# Shaping a nanobody against FliS

The nanobody covers a helical surface of FliS, a flagellar secretion chaperone from Myxococcia, where charged and polar side chains lie among hydrophobic ones.

Target sequence: MHNPYQSSRVLTADRGQLLLMLYDGALRFNGQAVDEIGRGQYLKALPYMRRVMAIVQELSAMLDHSRAPEICANLERLYQFVLDRIVAAQTDRSAKPLADVTRILGDLRQTWQEALEKANDKKPMERTG

Starting nanobody: QVQLQESGGGLVQAGGSLRLSCAVSGSLSSLSIMDWYRQAPGKQRELVASLIGRSRTQYADSVKGRFTITRDNAKNTVYLQMNSLKPEDTAVYYCHADRVSNLEGLEVVEYWGQGTQVTVSS

A model of the two together, with the target as the first chain:
Amino acid sequence: MHNPYQSSRVLTADRGQLLLMLYDGALRFNGQAVDEIGRGQYLKALPYMRRVMAIVQELSAMLDHSRAPEICANLERLYQFVLDRIVAAQTDRSAKPLADVTRILGDLRQTWQEALEKANDKKPMERTG
Amino acid sequence: QVQLQESGGGLVQAGGSLRLSCAVSGSLSSLSIMDWYRQAPGKQRELVASLIGRSRTQYADSVKGRFTITRDNAKNTVYLQMNSLKPEDTAVYYCHADRVSNLEGLEVVEYWGQGTQVTVSS
């Protein structure tokens, strides 16, 4: 296995389940922002966008740069890009930049899910017969 | 339960300053977003300043460079420092907060204060 996103090597604590919950929450709030903008309800979309930003800052705070500095630097750049796209959506009053947020956070969520499943497959198990 | 209470509003001459306070009953550190909104008579409520997560701030264009949002966790209080006030800043100012729980299913609870009047005379 060559997945560089092992949670115990990237996070300040092994909080894999919390990590997936944060990605899922950010994706849900981002989708709600997209929906409200699509209904012409930009003011209602603003709190959802701010909630995504708060979650992304929490994701950034979970990184342990001392153990996997290159991976953490790459993740930090992606998180900063996500924050920039949310600001662009606010400036433009448009859902278009939020598509990048969905794509990036979705891809990262999938990568983490796969890494966590592989870690569980390697746990010791009793065998009979 | 979290409750928000604003104070510090009042009458001030144009060019003056005020500091609004939002006292939080409960844990300020559990709140993910702290905002100030304002509503002038006959106008829609508008976001003035937002403190998002740990350190990100955002401001309405009309107040950038004049208003500053800050937090004091020891006093469990959020502030809005308002400088170079203009008659156009006259409004009821509301403190608002989100708590985004990291429990299963991520819940959001919103809190609003009662509002404090700021009046800027020319």

All structures and effects on binding here are a prediction model's presumably sensible estimates, not measurements. Numbering runs sequentially along each chain, without an antibody scheme. Each mutant is made from and compared with the reference, the best design so far, and mutations are always in the binder.

## Mutant 1

Problem: In CDR2, I52 rests against target R50, M53 and A54, and its backbone hydrogen-bonds to Q57. What does I52->A do?

Solution: The mutant ranks worse. Alanine only grazes target Q57 and the binder shifts, probably because a methyl group cannot cover the patch that isoleucine did.

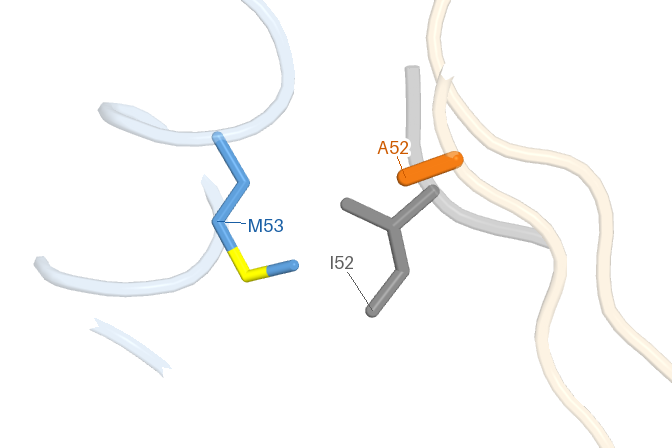
I52->A near target M53, with the old side chain gray, the new one orange and target residues blue. Here and below, any dashes link polar atoms that lie close in one sampled model; the text follows the consensus of the predictions, so the two can differ.

## Mutant 2

Problem: Binder Q58, in CDR2, hydrogen-bonds to target Q90. How does Q58->Y fare?

Solution: It ranks about level and is not kept. The pose shifts and tyrosine leans on target V87, perhaps trading the polar bond for comparable packing.

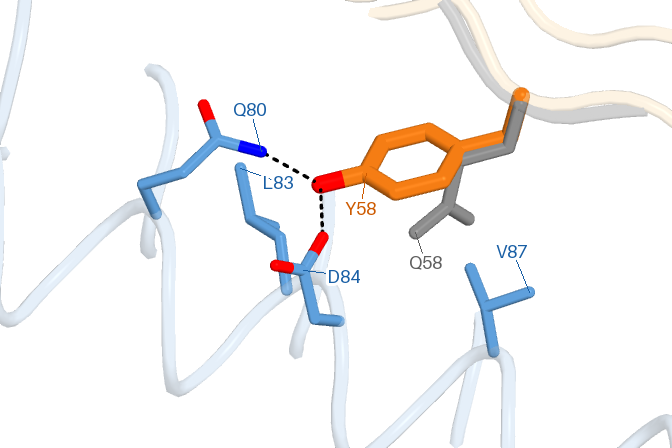
Q58->Y with target Q80, L83, D84 and V87.

## Mutant 3

Problem: D35 in CDR1 forms a salt bridge with target R50. What follows from D35->Y?

Solution: The modelled interface deteriorates. Tyrosine only brushes target R50 and M53 as the binder moves, suggesting that the large, neutral ring fits poorly here.

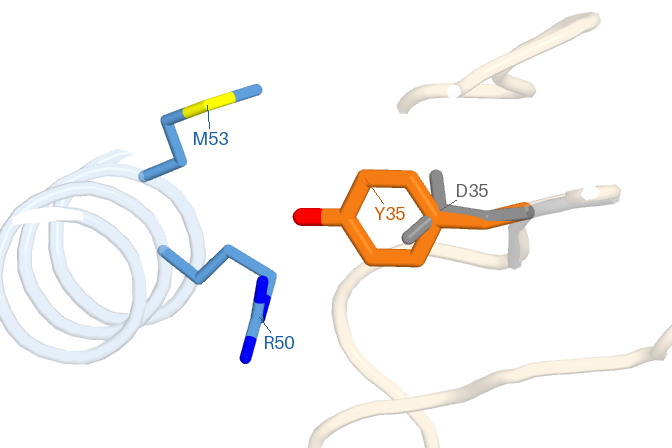
D35->Y with target R50 and M53.

## Mutant 4

Problem: What if Q58->I replaces the binder glutamine that bonds to target Q90?

Solution: The mutant is far inferior by the score. Isoleucine contacts target M53 and V87, while binder I52 loses its backbone bond to target Q57. Tyrosine gave up the Q90 bond harmlessly, so isoleucine's branched shape may be unsettling the loop.

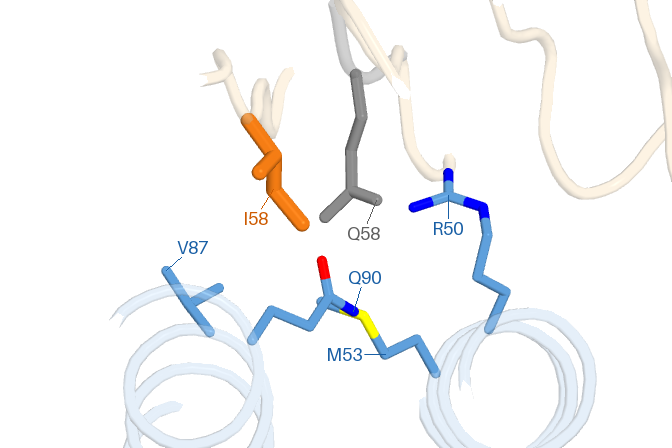
Q58->I with target R50, M53, V87 and Q90.

## Mutant 5

Problem: E104 in CDR3 has no lasting contact with the target. Does E104->G matter?

Solution: The predicted effect is neutral, and the reference stands. Glycine makes no stable contact either, so this side chain seems dispensable.

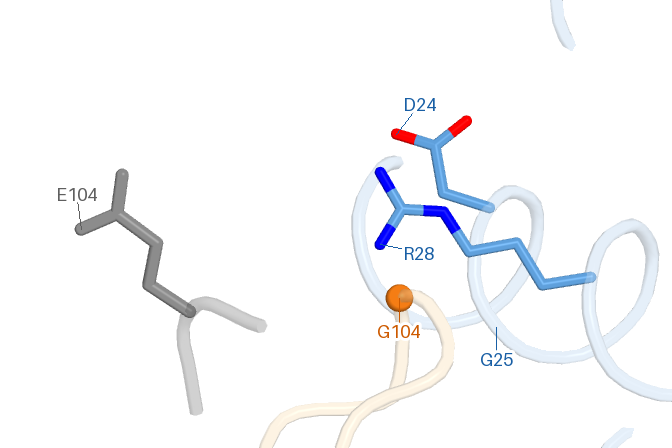
E104->G with target D24, G25 and R28.

## Mutant 6

Problem: D35->E lengthens the binder acid paired with target R50. What happens?

Solution: The mutant ranks far worse. The pose shifts, and glutamate scarcely reaches target R50 and M53. Charge alone apparently falls short: like tyrosine, glutamate may be too large here.

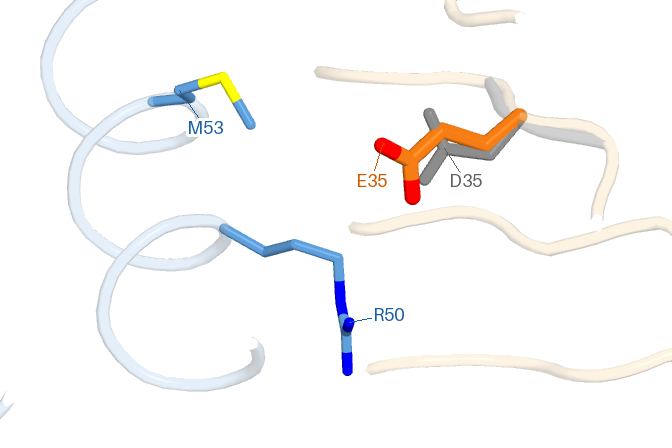
D35->E with target R50 and M53.

## Mutant 7

Problem: N102 in CDR3 lies against target L18. What comes of N102->W?

Solution: The ranking hardly moves, so asparagine stays. Tryptophan meets target L22 and E58 instead, apparently an even exchange despite its larger surface.

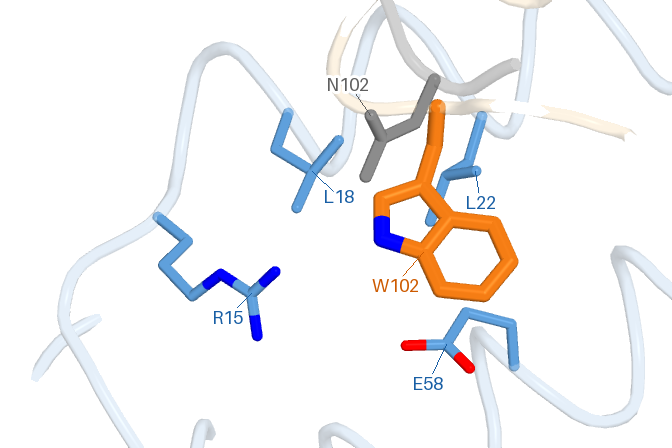
N102->W with target R15, L18, L22 and E58.

## Mutant 8

Problem: L106 in CDR3 touches target G25 and bonds through its backbone to R28. How does L106->S compare?

Solution: It is superior by the score and becomes the reference. Serine lies against target R28 and hydrogen-bonds to it, while binder I33 and V100 gain contact with target A54 and I55, respectively. A small polar residue may suit the arginine's surroundings better.

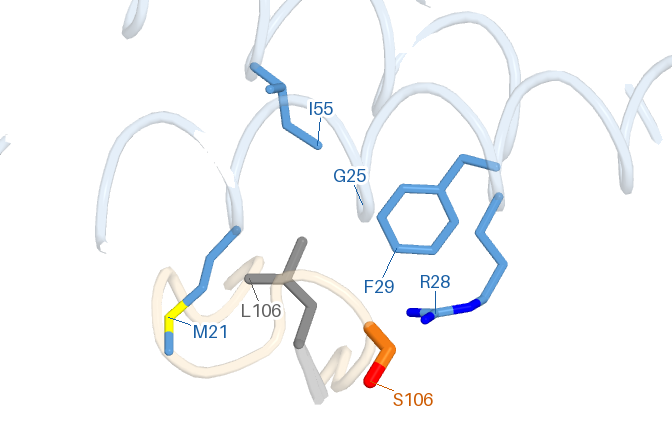
L106->S with target G25, R28 and F29.

## Mutant 9

Problem: Binder I52 covers target R50, M53 and A54. What is the effect of the polar substitution I52->Q?

Solution: The predicted effect is negative. Glutamine settles against target M53 and Q57 in a shifted pose, and framework Y37 and L47 let go of target R50. An amide probably matches this largely nonpolar spot poorly.

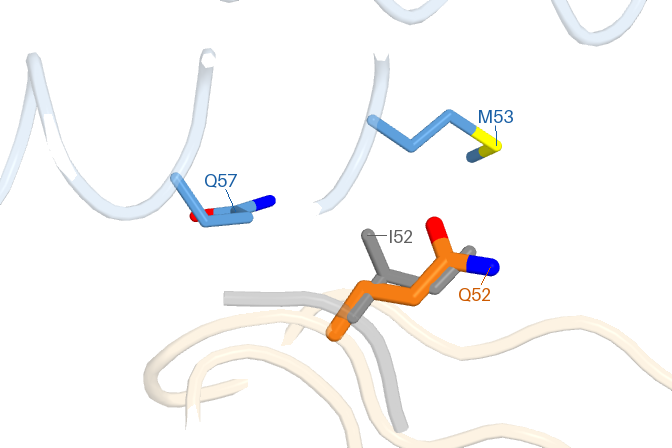
I52->Q with target M53 and Q57.

## Mutant 10

Problem: L31 in CDR1 makes no consistent target contact. What does L31->I change?

Solution: The modelled interface improves, and I31 joins S106 in the reference. Isoleucine nestles against target A54, I55 and E58, and binder S30 hydrogen-bonds to that glutamate. Binder D35, Y37 and L47 lose their hold on target R50, but the new CDR1 packing seems to outweigh this.

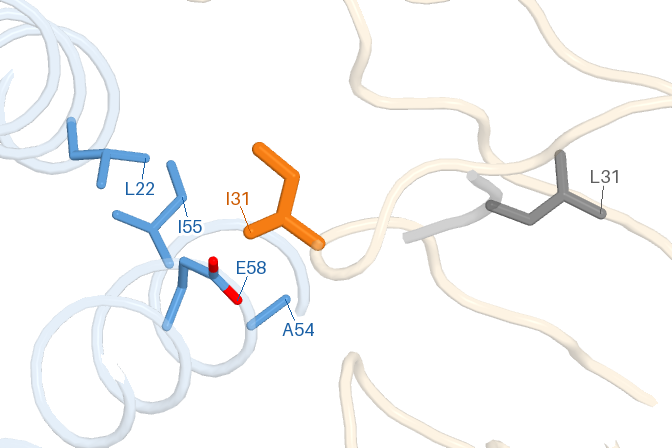
L31->I with target L22, A54, I55 and E58.

## Mutant 11

Problem: E107 in CDR3 has no regular partner on the target. How does E107->L rank?

Solution: It ranks about the same and is set aside. Leucine finds no partner either, which likely explains the indifference.

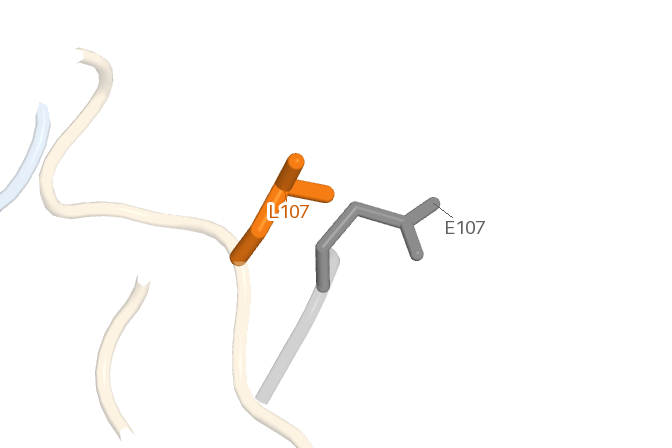
E107->L, with no target residue close enough to draw.

## Mutant 12

Problem: I52->Y puts a ring where the binder meets target R50, M53 and A54. What results?

Solution: The modelled interface deteriorates sharply. Tyrosine contacts target M53 and Q57, the pose moves, and binder I31 leaves target A54 and I55. With smaller, polar and aromatic replacements all inferior, compact hydrophobic bulk appears to matter.

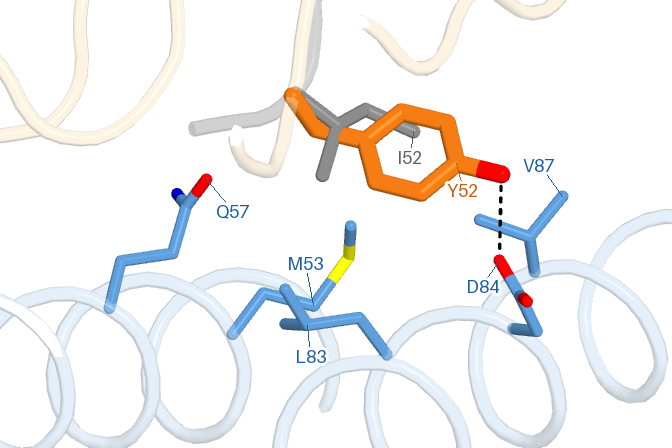
I52->Y with target M53, Q57, L83 and V87.

## Mutant 13

Problem: G53 in CDR2 only skims target A54 and Q57. What does G53->W bring?

Solution: The predicted effect is strongly negative. Tryptophan reaches target Q57, S60 and L83, but binder I31 loses packing and binder R54 loses a salt bridge to target E58. The ring probably displaces its neighbours.

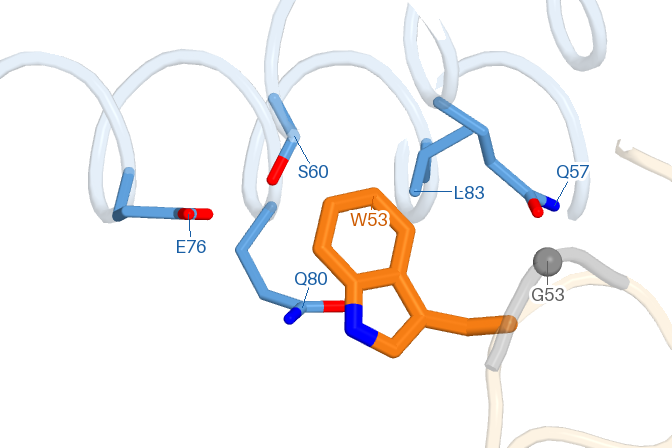
G53->W with target Q57, S60 and L83.

## Mutant 14

Problem: Binder S50, in CDR2, lightly touches target R50. How does S50->W turn out?

Solution: It ranks far worse. The binder can no longer be placed reliably, so there are no contacts to interpret. Tryptophan may simply lack room.

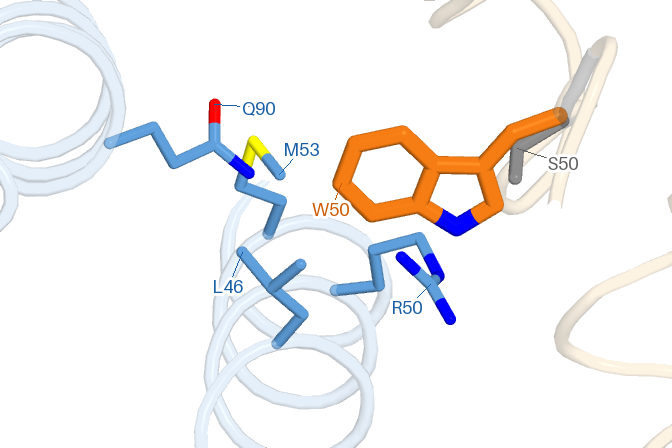
S50->W laid onto the earlier pose, with target L46, R50, M53 and Q90.

## Mutant 15

Problem: G53->R adds a long, charged side chain where the binder grazes target A54 and Q57. What follows?

Solution: By the score, it is far inferior. Arginine lies along target A54, Q57 and E58, and binder S30 and I31 lose contacts there. Earlier contacts with target R50 return, but apparently cannot offset the crowding of CDR1.

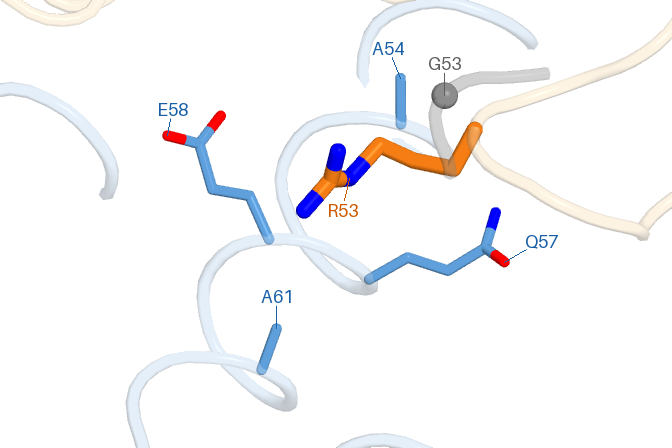
G53->R with target A54, Q57 and E58.

## Mutant 16

Problem: How does G53->S fare at the same spot beside target A54 and Q57?

Solution: The ranking is essentially unchanged, and glycine remains. Serine rests on target A54 while binder I31 keeps its contacts, suggesting there is room for a small side chain.

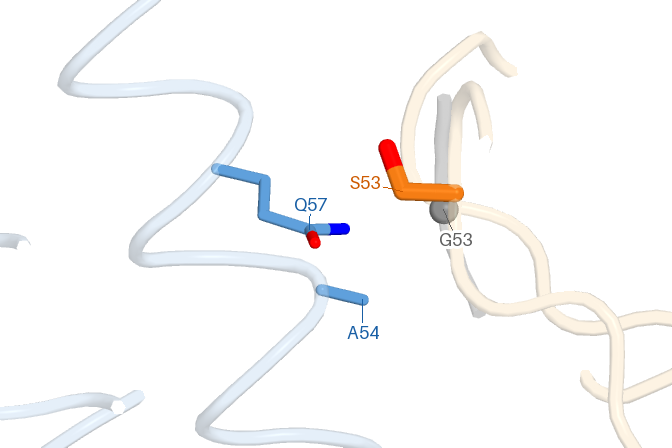
G53->S with target A54 and Q57.

## Mutant 17

Problem: R56 in CDR2 contacts target M53 and L83, with a backbone bond to Q57. What does R56->I do?

Solution: The mutant ranks better and becomes the reference. Isoleucine sits against target M53, Q57 and L83, while the backbones of binder R54 and S55 now bond to that glutamine. A compact, uncharged side chain likely suits the methionine and leucine and lets the loop settle.

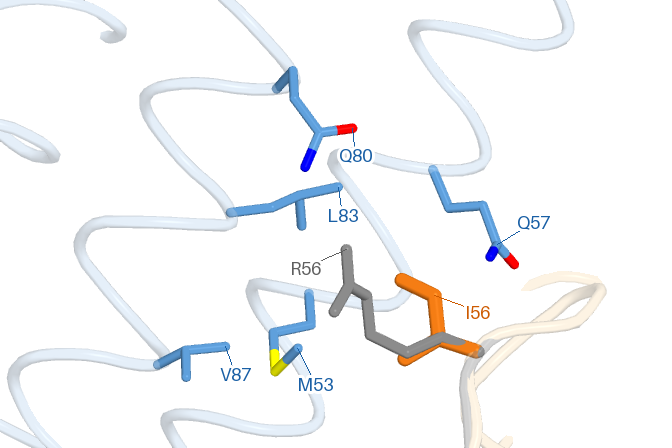
R56->I with target M53, Q57 and L83.

## Mutant 18

Problem: Binder S106 hydrogen-bonds to target R28. What is the effect of S106->G?

Solution: The predicted effect is negligible, and serine is retained. Glycine only brushes target R28 and F29, but the backbone of binder G105 picks up a bond to the arginine, possibly compensating.

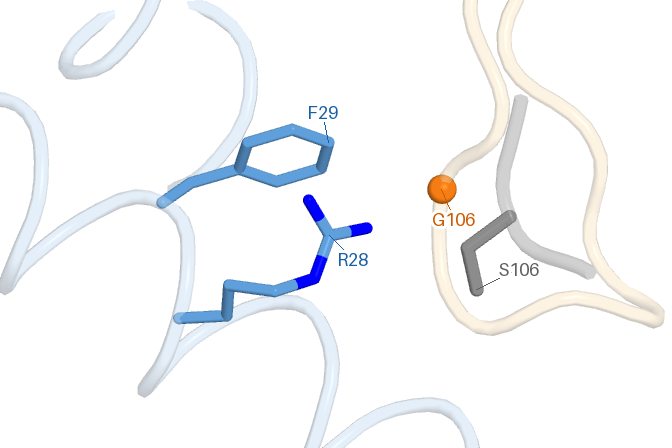
S106->G with target R28 and F29.

## What does this target want?

The best design carries L31->I, R56->I and L106->S. It ranks far better than the start, and its interface is predicted with confidence.

Final sequence: QVQLQESGGGLVQAGGSLRLSCAVSGSLSSISIMDWYRQAPGKQRELVASLIGRSITQYADSVKGRFTITRDNAKNTVYLQMNSLKPEDTAVYYCHADRVSNLEGSEVVEYWGQGTQVTVSS

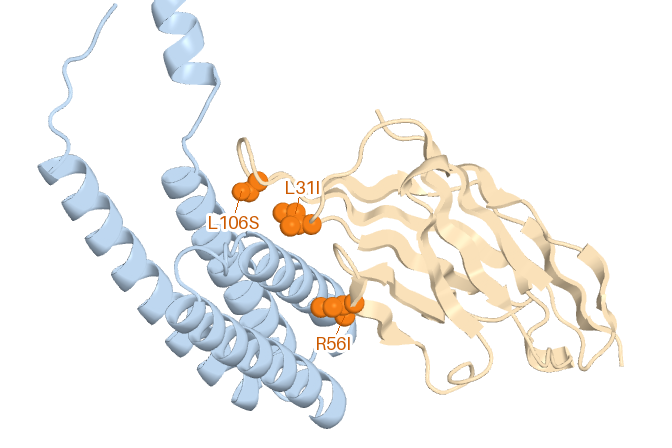
The final complex, with the target pale blue, the binder pale orange and the mutated side chains as orange spheres.

The predictions favor compact hydrophobic side chains over target M53, A54, I55 and L83, supplied by isoleucines at binder positions 31, 52 and 56. Binder I33 adds packing against target R50 and R51, while binder V100 and V108 cover target F29 and R51.

Polar contacts complete the modelled interface. Binder S30 and R54 engage target E58, the CDR2 backbone bonds to target Q57, binder Q58 to target Q90, and binder D98 pairs with target R51. Near target R28, a small residue at binder position 106 is preferred to leucine.

The predictions disfavor bulk at binder positions 50 and 53, isoleucine at 58, and every replacement tried for I52 or D35, although D35's salt bridge itself proves expendable. New contacts seem to count for little when they dislodge the packing beside them.